# Reading a helical minibinder's interface with dihydroneopterin aldolase

The starting design is a 71-residue minibinder that lays its second helix against 7,8-dihydroneopterin aldolase from a Chloroflexota bacterium. No binding measurements enter here: all structures and outcomes are computed.

Target sequence: MNHSSDRIILNEMNFFAYHGVYPDEKKNGQNFIVDLELYTDLSTAGKSDNLKHTIDYSNVYEIIKQIMETSSKNLLESLCEEISKTLLESFKISSVRIKIKKPDIKLSGDEIGYAAIEIFRTKI

Starting binder sequence: SLVGMTIEEYLQLAEARLQAERAAGNKDNQVYTVILVFTRRLRDLTTDPDQKAKAEKLIGETEAQMAENEQ

Structure prediction before any mutation:
């Protein structure tokens, strides 16, 4: 069986940004939490112990930070699409799972844990 | 990248980052990919033709460094 389940994980990345459809979201900003899985074969790097055989996740983090902090999107869906497309184009990965949470959301004045969007995308 | 900066300030940071990595002799193209993604986003965000031209120059220099590293 191949190593199709192998992945690099960056979870609980917190960004303060100005995404949202409502004017006060665009004006005041809020926290967003990003979870990411990059699907790629890790066996070669695991055997060689050579950084050139894997993806340096600090570079992945910097790209996500740039997109999160230099954009103002209406929808989390749009953020997820742009991040996944950029990562699939920039690194040798087969697929990406990304989840973006609004942890400070209130619905009808009530606090809930979070609202989130999660997508999965494969390189074509 | 810093929230609240102008596009011109971001272009100056991108240029400084490129020059610092080249001066350090960094041959890791993942680092230049980060710079490339950033400068392409700045090019697409600005409507100022001078800023677009500066971004295009930085893109070209970054791509040239990446090509050199592959040799």
């Amino acid at each position: 069986m191949n190593h199709s389940s192998d992945r690099i994980i960056l979870n609980e990345m917190n960004f303060f940004a100005y995404h949202g459809v409502y004017p006060d979201e665009k004006k005041n900003g809020q926290n967003f939490i990003v979870d990411l899985e990059l699907y790629t074969d890790l066996s070669t790097a695991g055997k060689s112990d050579n950084l050139k055989h894997t993806i340096d996740y600090s570079n992945v983090y910097e790209i996500i930070k740039q997109i999160m902090e230099t954009s103002s999107k209406n929808l989390l869906e749009s953020l997820c699409e742009e991040i996944s497309k950029t990562l699939l184009e920039s690194f040798k990965i087969s697929s990406v799972r990304i989840k973006i949470k609004k942890p400070d959301i209130k619905l009808s004045g009530d606090e809930i844990g979070y609202a989130a969007i999660e997508i999965f995308r494969t390189k074509i | 990248s810093l929230v609240g900066m102008t596009i011109e300030e971001y272009l100056q940071l991108a240029e400084a980052r490129l020059q610092a990595e080249r001066a350090a002799g960094n041959k890791d193209n993942q680092v230049y990919t980060v710079i490339l993604v950033f400068t392409r986003r700045l090019r697409d965000l600005t409507t100022d033709p001078d800023q677009k031209a500066k971004a295009e120059k930085l893109i070209g220099e970054t791509e040239a460094q990446m090509a050199e590293n592959e040799q």

Along helix 2, the binder's Gln30 hydrogen-bonds to a target loop and to Asn59, while its Thr33, Val34, Val37 and Phe38 rest on the target's helices. Binder Arg41 forms a salt bridge with target Glu82. From helix 1, Tyr10 meets target Thr70 and Arg17 pairs with target Glu62. Near the binder's N-terminus, Val3 lies against target Tyr18 and Glu69.

Each step makes a change to the template, meaning the best design so far.

## Step 1: p.Gln30Arg

Binder Gln30 hydrogen-bonds to target Asn59 and the backbone of Thr54 and Asp56, and touches Ile55 and Phe91. Relative to the template, p.Gln30Arg weakens the predicted interaction. The variant cannot be placed reliably, so its contacts are unknown. Arginine may be a poor substitute for an amide that both donates and accepts hydrogen bonds.

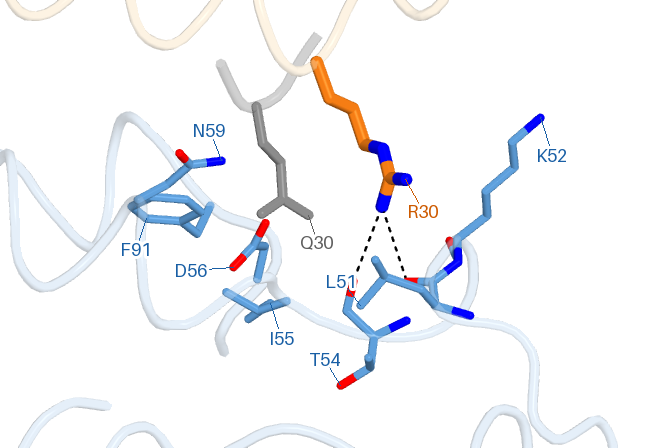
The p.Gln30Arg site, with the old side chain gray, the new one orange, and target residues including Thr54, Asp56 and Asn59 blue. The close-ups each come from a single predicted structure, whose polar contacts are dashed; the description keeps to bonds found in a majority of the models.

## Step 2: p.Glu8Gln

Binder Glu8, in helix 1, makes no lasting contact with the target. In simulations, the p.Glu8Gln variant is predicted to bind far more favorably, and it becomes the template.

Gln8 also stays clear of the target, but new hydrogen bonds join the binder's Leu2 backbone to target Glu69, its Val34 backbone to Gln66, and its Arg41 to the Gln66 backbone. Gln30 loses target Ile55, and Arg41 loses Ser71. Removing a negative charge may help near an acidic surface, though no direct contact explains the gain.

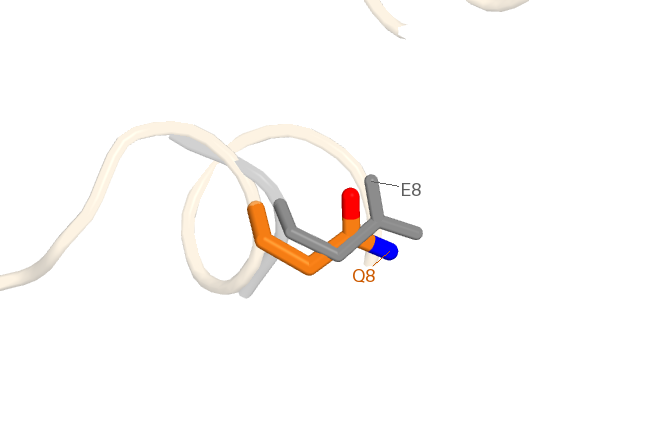
The p.Glu8Gln site, with no target residue near enough to be drawn.

## Step 3: p.Tyr10Leu

Binder Tyr10, also in helix 1, leans on target Thr70. With p.Tyr10Leu, the predicted hold on the target is tighter, and the change is carried forward. Leucine keeps the Thr70 contact, and binder Arg41 regains its hydrogen bond to target Ser71. An aliphatic side chain may fit here more comfortably than a bulky ring.

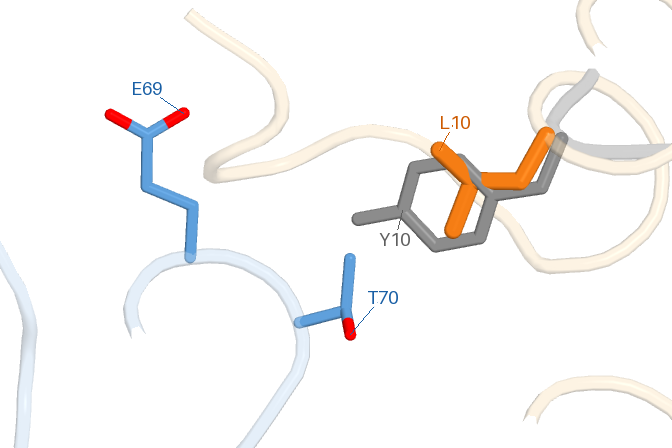
The p.Tyr10Leu site with target Glu69 and Thr70.

## Step 4: p.Val37Glu

Binder Val37 sits in helix 2 against target Ile63 and Thr86. The computed verdict on p.Val37Glu is strongly destabilizing for binding. No dependable pose emerges. Pressing a carboxylate against isoleucine would probably strip away its water without supplying a charged partner.

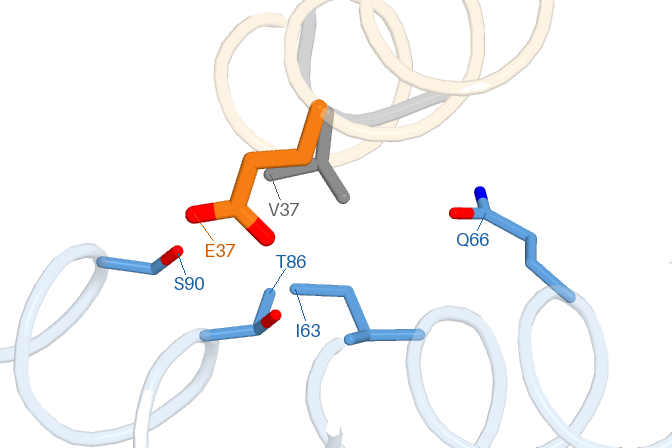
The p.Val37Glu variant laid onto the template's pose, with target Ile63, Gln66, Thr86 and Ser90.

## Step 5: p.Val31Ser

Binder Val31, in helix 2, only grazes target Asn59. Compared with the template, p.Val31Ser makes the predicted interaction weaker. Serine grazes the same residue, so the contacts leave the loss unexplained.

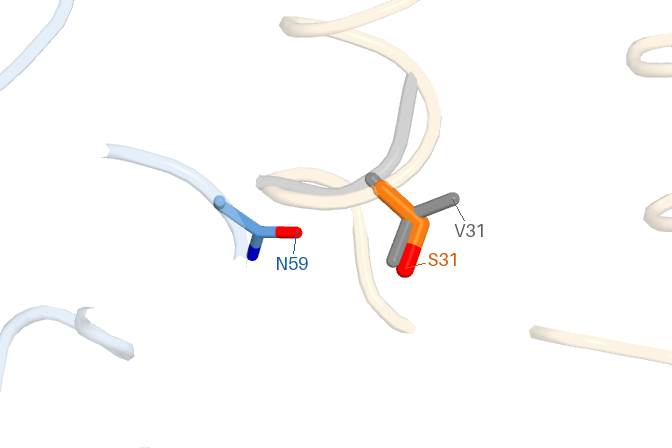
The p.Val31Ser site with target Asn59.

## Step 6: p.Leu10Met

Binder Leu10 rests against target Thr70. The p.Leu10Met variant is modelled to bind about as favorably as the template, which keeps its leucine. Methionine preserves the contact, although binder Arg41 loses its bond to the target's Gln66 backbone. Either nonpolar side chain seems long enough for the job.

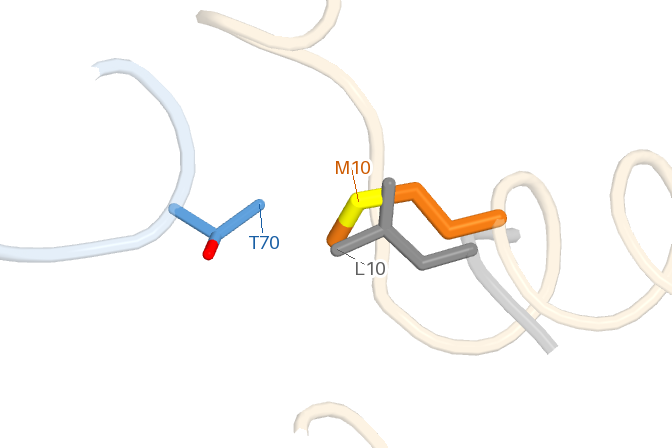
The p.Leu10Met site with target Thr70.

## Step 7: p.Leu2Ala

In the binder's N-terminal loop, Leu2 hydrogen-bonds through its backbone to target Glu69 and lays its side chain on Thr70. With p.Leu2Ala, the predicted hold is much looser.

The Glu69 bond survives, but the Thr70 contact goes, as does the bond from binder Val34 to target Gln66. Binder Asp28 also comes near the like-charged target Asp56. Leucine's bulk probably helps keep the binder seated.

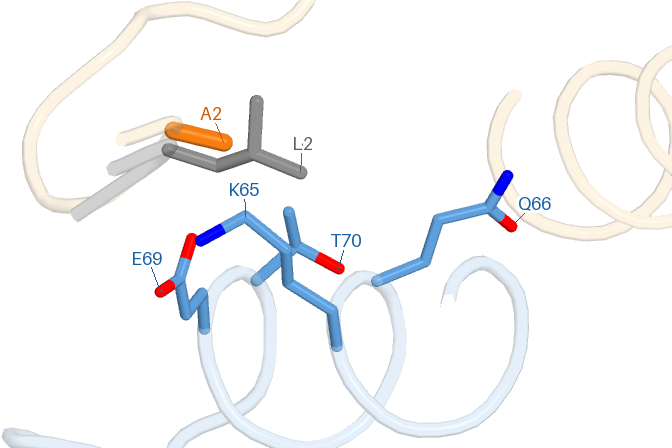
The p.Leu2Ala site with target Lys65, Gln66, Glu69 and Thr70.

## Step 8: p.Phe38Asn

Binder Phe38, in helix 2, covers target Gln66. The change p.Phe38Asn is predicted to destabilize binding.

Asparagine still touches Gln66, which gains contacts with binder Arg41 and Leu42, and binder Leu2 reaches target Lys65. However, binder Gln30, Thr33 and Val34 lose their links to target Phe91, Ser90 and Gln66, respectively. The broad ring may help set how the whole helix lies.

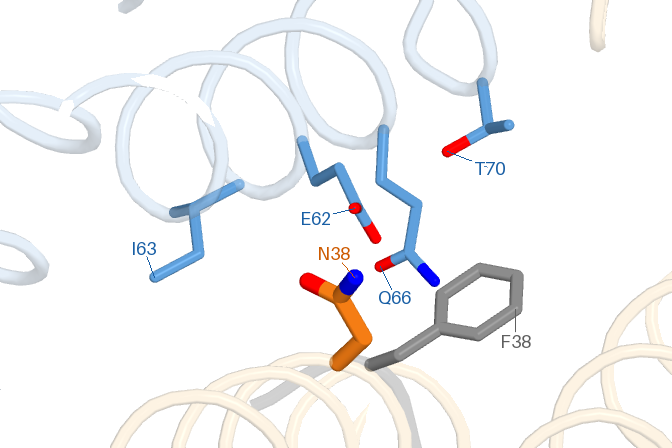
The p.Phe38Asn site with target Glu62, Ile63, Gln66 and Thr70.

## Step 9: p.Gln30Lys

Binder Gln30 still hydrogen-bonds to target Thr54, Asp56 and Asn59, and touches Phe91. Relative to the template, p.Gln30Lys greatly weakens the predicted interaction. Only the Phe91 contact remains. Lysine's charged tip can donate hydrogen bonds but cannot accept them, and apparently cannot stand in for the amide.

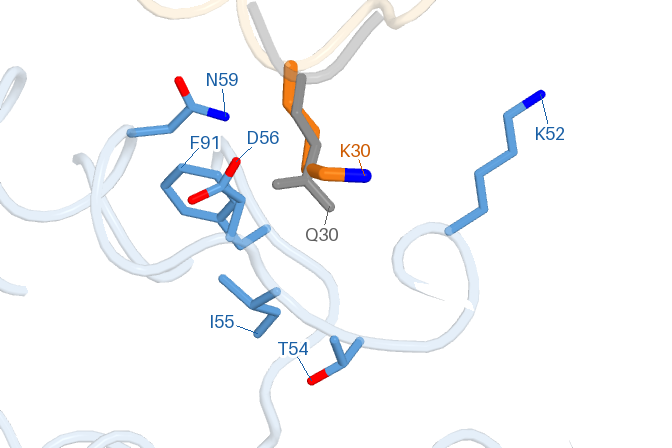
The p.Gln30Lys site with target Thr54, Asp56, Asn59 and Phe91.

## Step 10: p.Gln30Asn

Here the amide of binder Gln30, which bonds to the target loop and Asn59, moves one carbon closer to the main chain. In simulations, the p.Gln30Asn variant is predicted to bind less favorably than the template. Asparagine merely brushes target Asn59 and Phe91, and the hydrogen bonds are gone. Reach seems to matter along with chemistry.

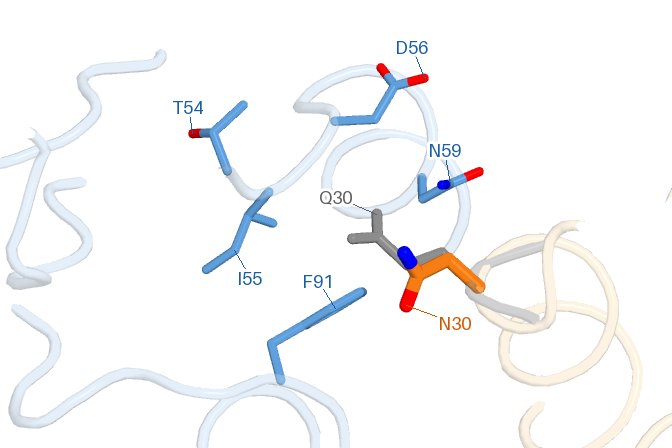
The p.Gln30Asn site with target Thr54, Asp56, Asn59 and Phe91.

## Step 11: p.Ser1Gly

Binder Ser1, at the tip of the N-terminal loop, lightly touches target Lys65 and Glu69. With p.Ser1Gly, the computed hold is looser. Glycine makes the same faint contacts, so they offer no explanation. A floppier terminus is one possibility.

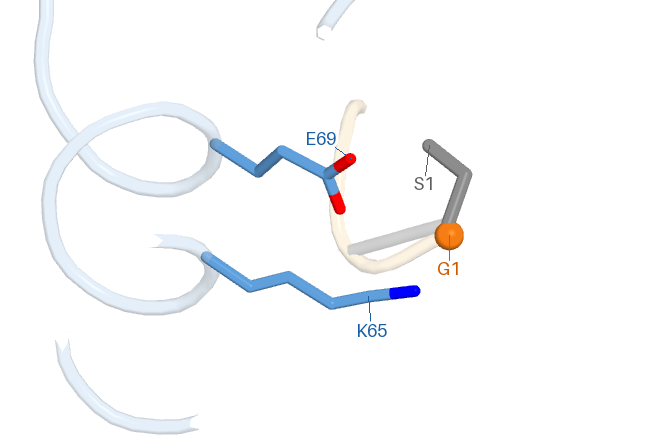
The p.Ser1Gly site with target Lys65 and Glu69.

## Step 12: p.Gln30Leu

Binder Gln30 combines its hydrogen bonds with a nonpolar contact to target Phe91. The predicted effect of p.Gln30Leu on binding is strongly destabilizing. Leucine keeps Phe91 but has no polar group for target Thr54, Asp56 or Asn59, which likely accounts for the loss.

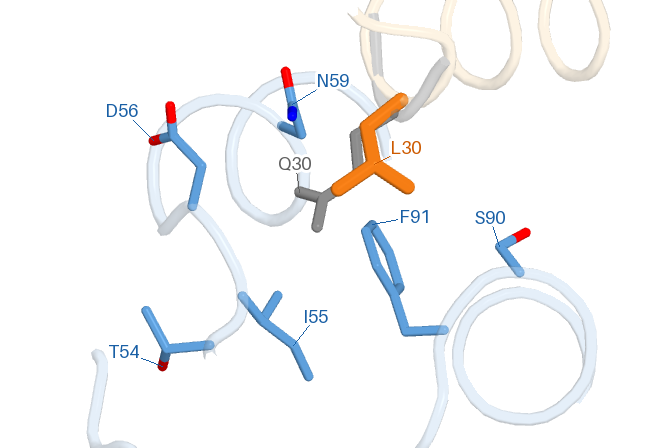
The p.Gln30Leu site with target Thr54, Asp56, Asn59 and Phe91.

## Step 13: p.Gln30His

A polar ring now replaces binder Gln30 where it spans the target loop, Asn59 and Phe91. Against the template, p.Gln30His makes the modelled interaction weaker. Histidine retains only the Phe91 contact. It can donate and accept hydrogen bonds, but its rigid ring presumably points them in unsuitable directions.

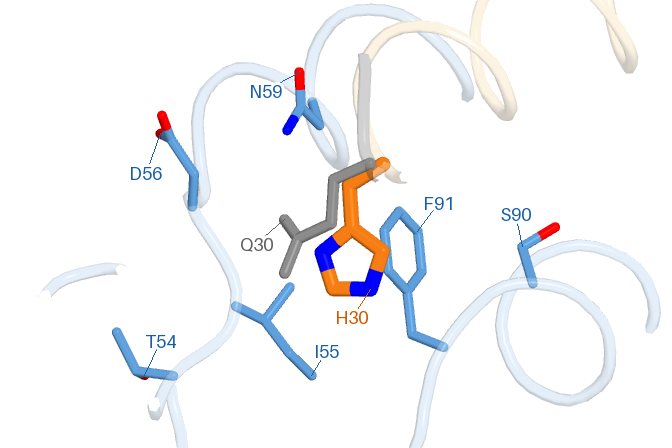
The p.Gln30His site with target Thr54, Asp56, Asn59 and Phe91.

## Step 14: p.Leu2Ser

Binder Leu2 engages target Glu69 with its backbone and Thr70 with its side chain. The p.Leu2Ser variant is predicted to bind far less favorably. Like alanine, serine keeps the backbone bond and loses Thr70, suggesting that the larger hydrophobic side chain is what counts.

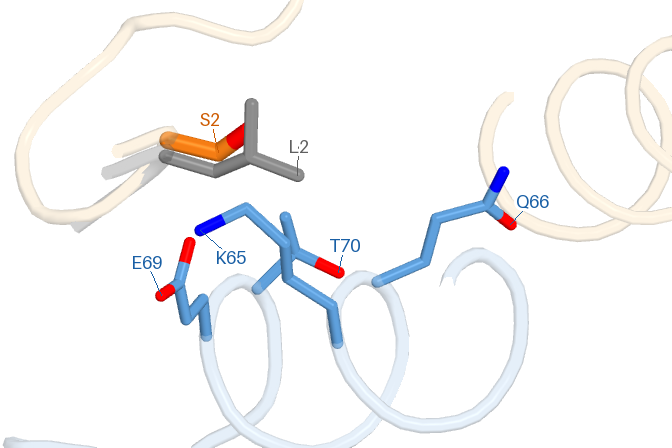
The p.Leu2Ser site with target Lys65, Gln66, Glu69 and Thr70.

## Step 15: p.Leu10Val

Binder Leu10 reaches from helix 1 to target Thr70. With p.Leu10Val, the expected hold is looser. Valine has no lasting target contact, and a new bond from the binder's Phe38 backbone to target Gln66 does not compensate. Valine is probably too short for a gap that leucine and methionine both span.

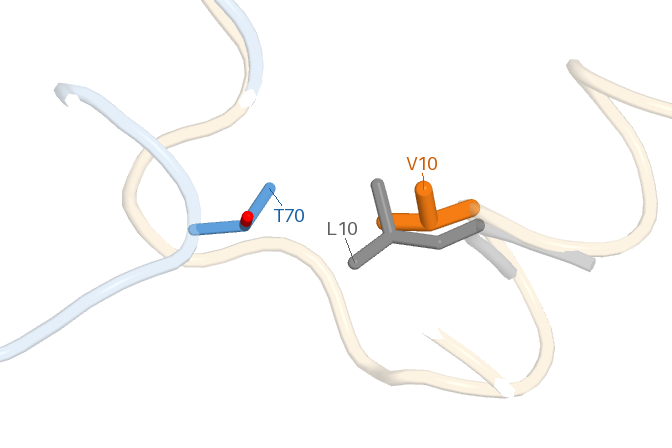
The p.Leu10Val site with target Thr70.

## Step 16: p.Phe38Gln

The ring of binder Phe38 lies over target Gln66. The computed verdict on p.Phe38Gln is destabilizing for binding.

Glutamine keeps that contact and hydrogen-bonds to the target's Glu62 backbone. Binder Arg41 trades the target's Gln66 backbone for the Gln66 side chain and Thr70 backbone, and binder Leu2 reaches Lys65. Meanwhile, binder Val34 loses its bond to target Gln66, and Val37 leaves Thr86. As with asparagine, new polar contacts seem not to repay the disturbance along the helix.

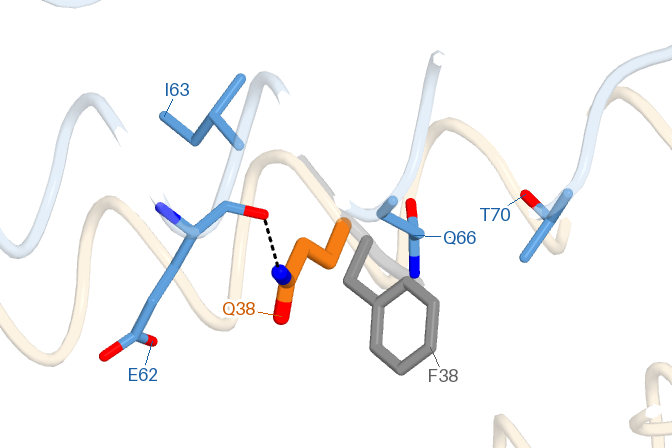
The p.Phe38Gln site with target Glu62, Ile63, Gln66 and Thr70.

## Step 17: p.Gln30Ile

A branched hydrocarbon replaces binder Gln30, the hydrogen-bond partner of target Thr54, Asp56 and Asn59. Relative to the template, p.Gln30Ile weakens the predicted interaction. Isoleucine rests against target Asn59 and Phe91 without hydrogen bonds. The Asn59 contact may soften the loss compared with leucine.

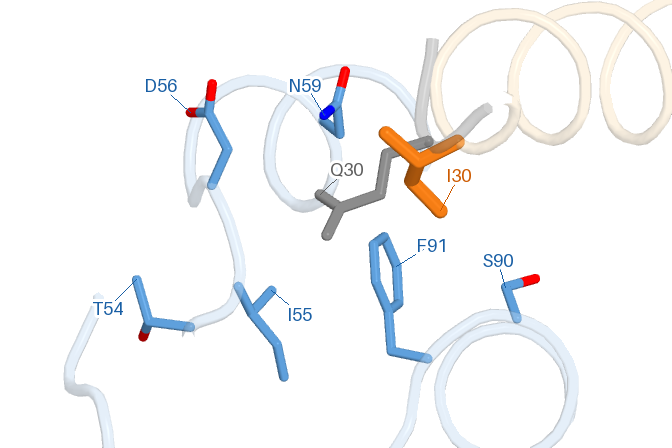
The p.Gln30Ile site with target Thr54, Asp56, Asn59 and Phe91.

## Step 18: p.Arg41Asp

From helix 2, binder Arg41 pairs with target Glu82, lies along Ile67, and hydrogen-bonds to Thr70, Ser71 and the Gln66 backbone. In simulations, the p.Arg41Asp variant is predicted to bind far less favorably. Its position on the target is too uncertain to assign contacts. Aspartate likely lacks the reach for this network and would repel Glu82.

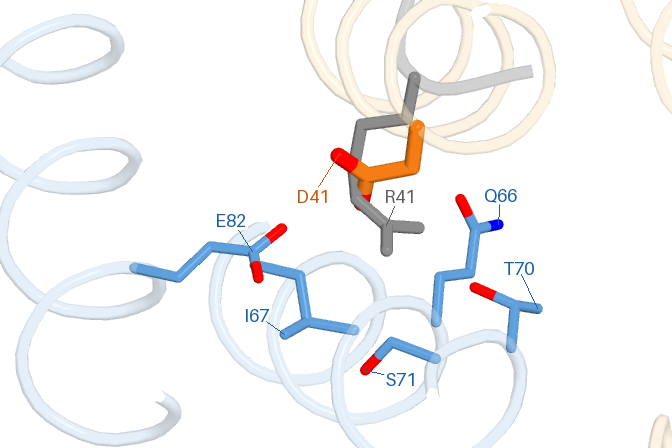
The p.Arg41Asp site with target Gln66, Ile67, Thr70, Ser71 and Glu82.

## The resulting design

The best design overall carries p.Glu8Gln/p.Tyr10Leu. It is predicted to bind far more favorably than the start, with a confidently modelled interface.

Final binder sequence: SLVGMTIQELLQLAEARLQAERAAGNKDNQVYTVILVFTRRLRDLTTDPDQKAKAEKLIGETEAQMAENEQ

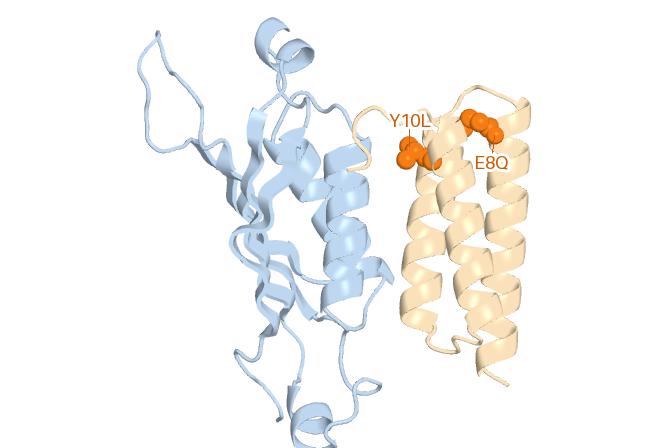
The whole final complex, with the target pale blue, the binder pale orange, and the side chains changed by p.Glu8Gln/p.Tyr10Leu as orange spheres.

## What this target wants from a binder

The predictions favor a helix with nonpolar contacts between polar anchors. At binder position 30, glutamine outdoes every replacement tried, probably because its amide reaches the target's Thr54 and Asp56 backbone and Asn59. At position 41, arginine suits target Glu82 and the nearby hydrogen-bond partners. Between them, the models prefer valine to glutamate at 37, against target Ile63, and phenylalanine to either amide at 38, over target Gln66. Binder Val3, Arg17, Thr33 and Val34 also make contact but remain untested.

Around target Thr70, the predictions favor hydrophobic side chains with enough reach: leucine at binder position 2, and leucine or methionine at 10. They also prefer glutamine to glutamate at 8, away from the interface, and keep Ser1 and Val31, for reasons that remain unclear. They argue against small residues at 2 and 10, acidic residues at 37 and 41, and giving up the glutamine at 30.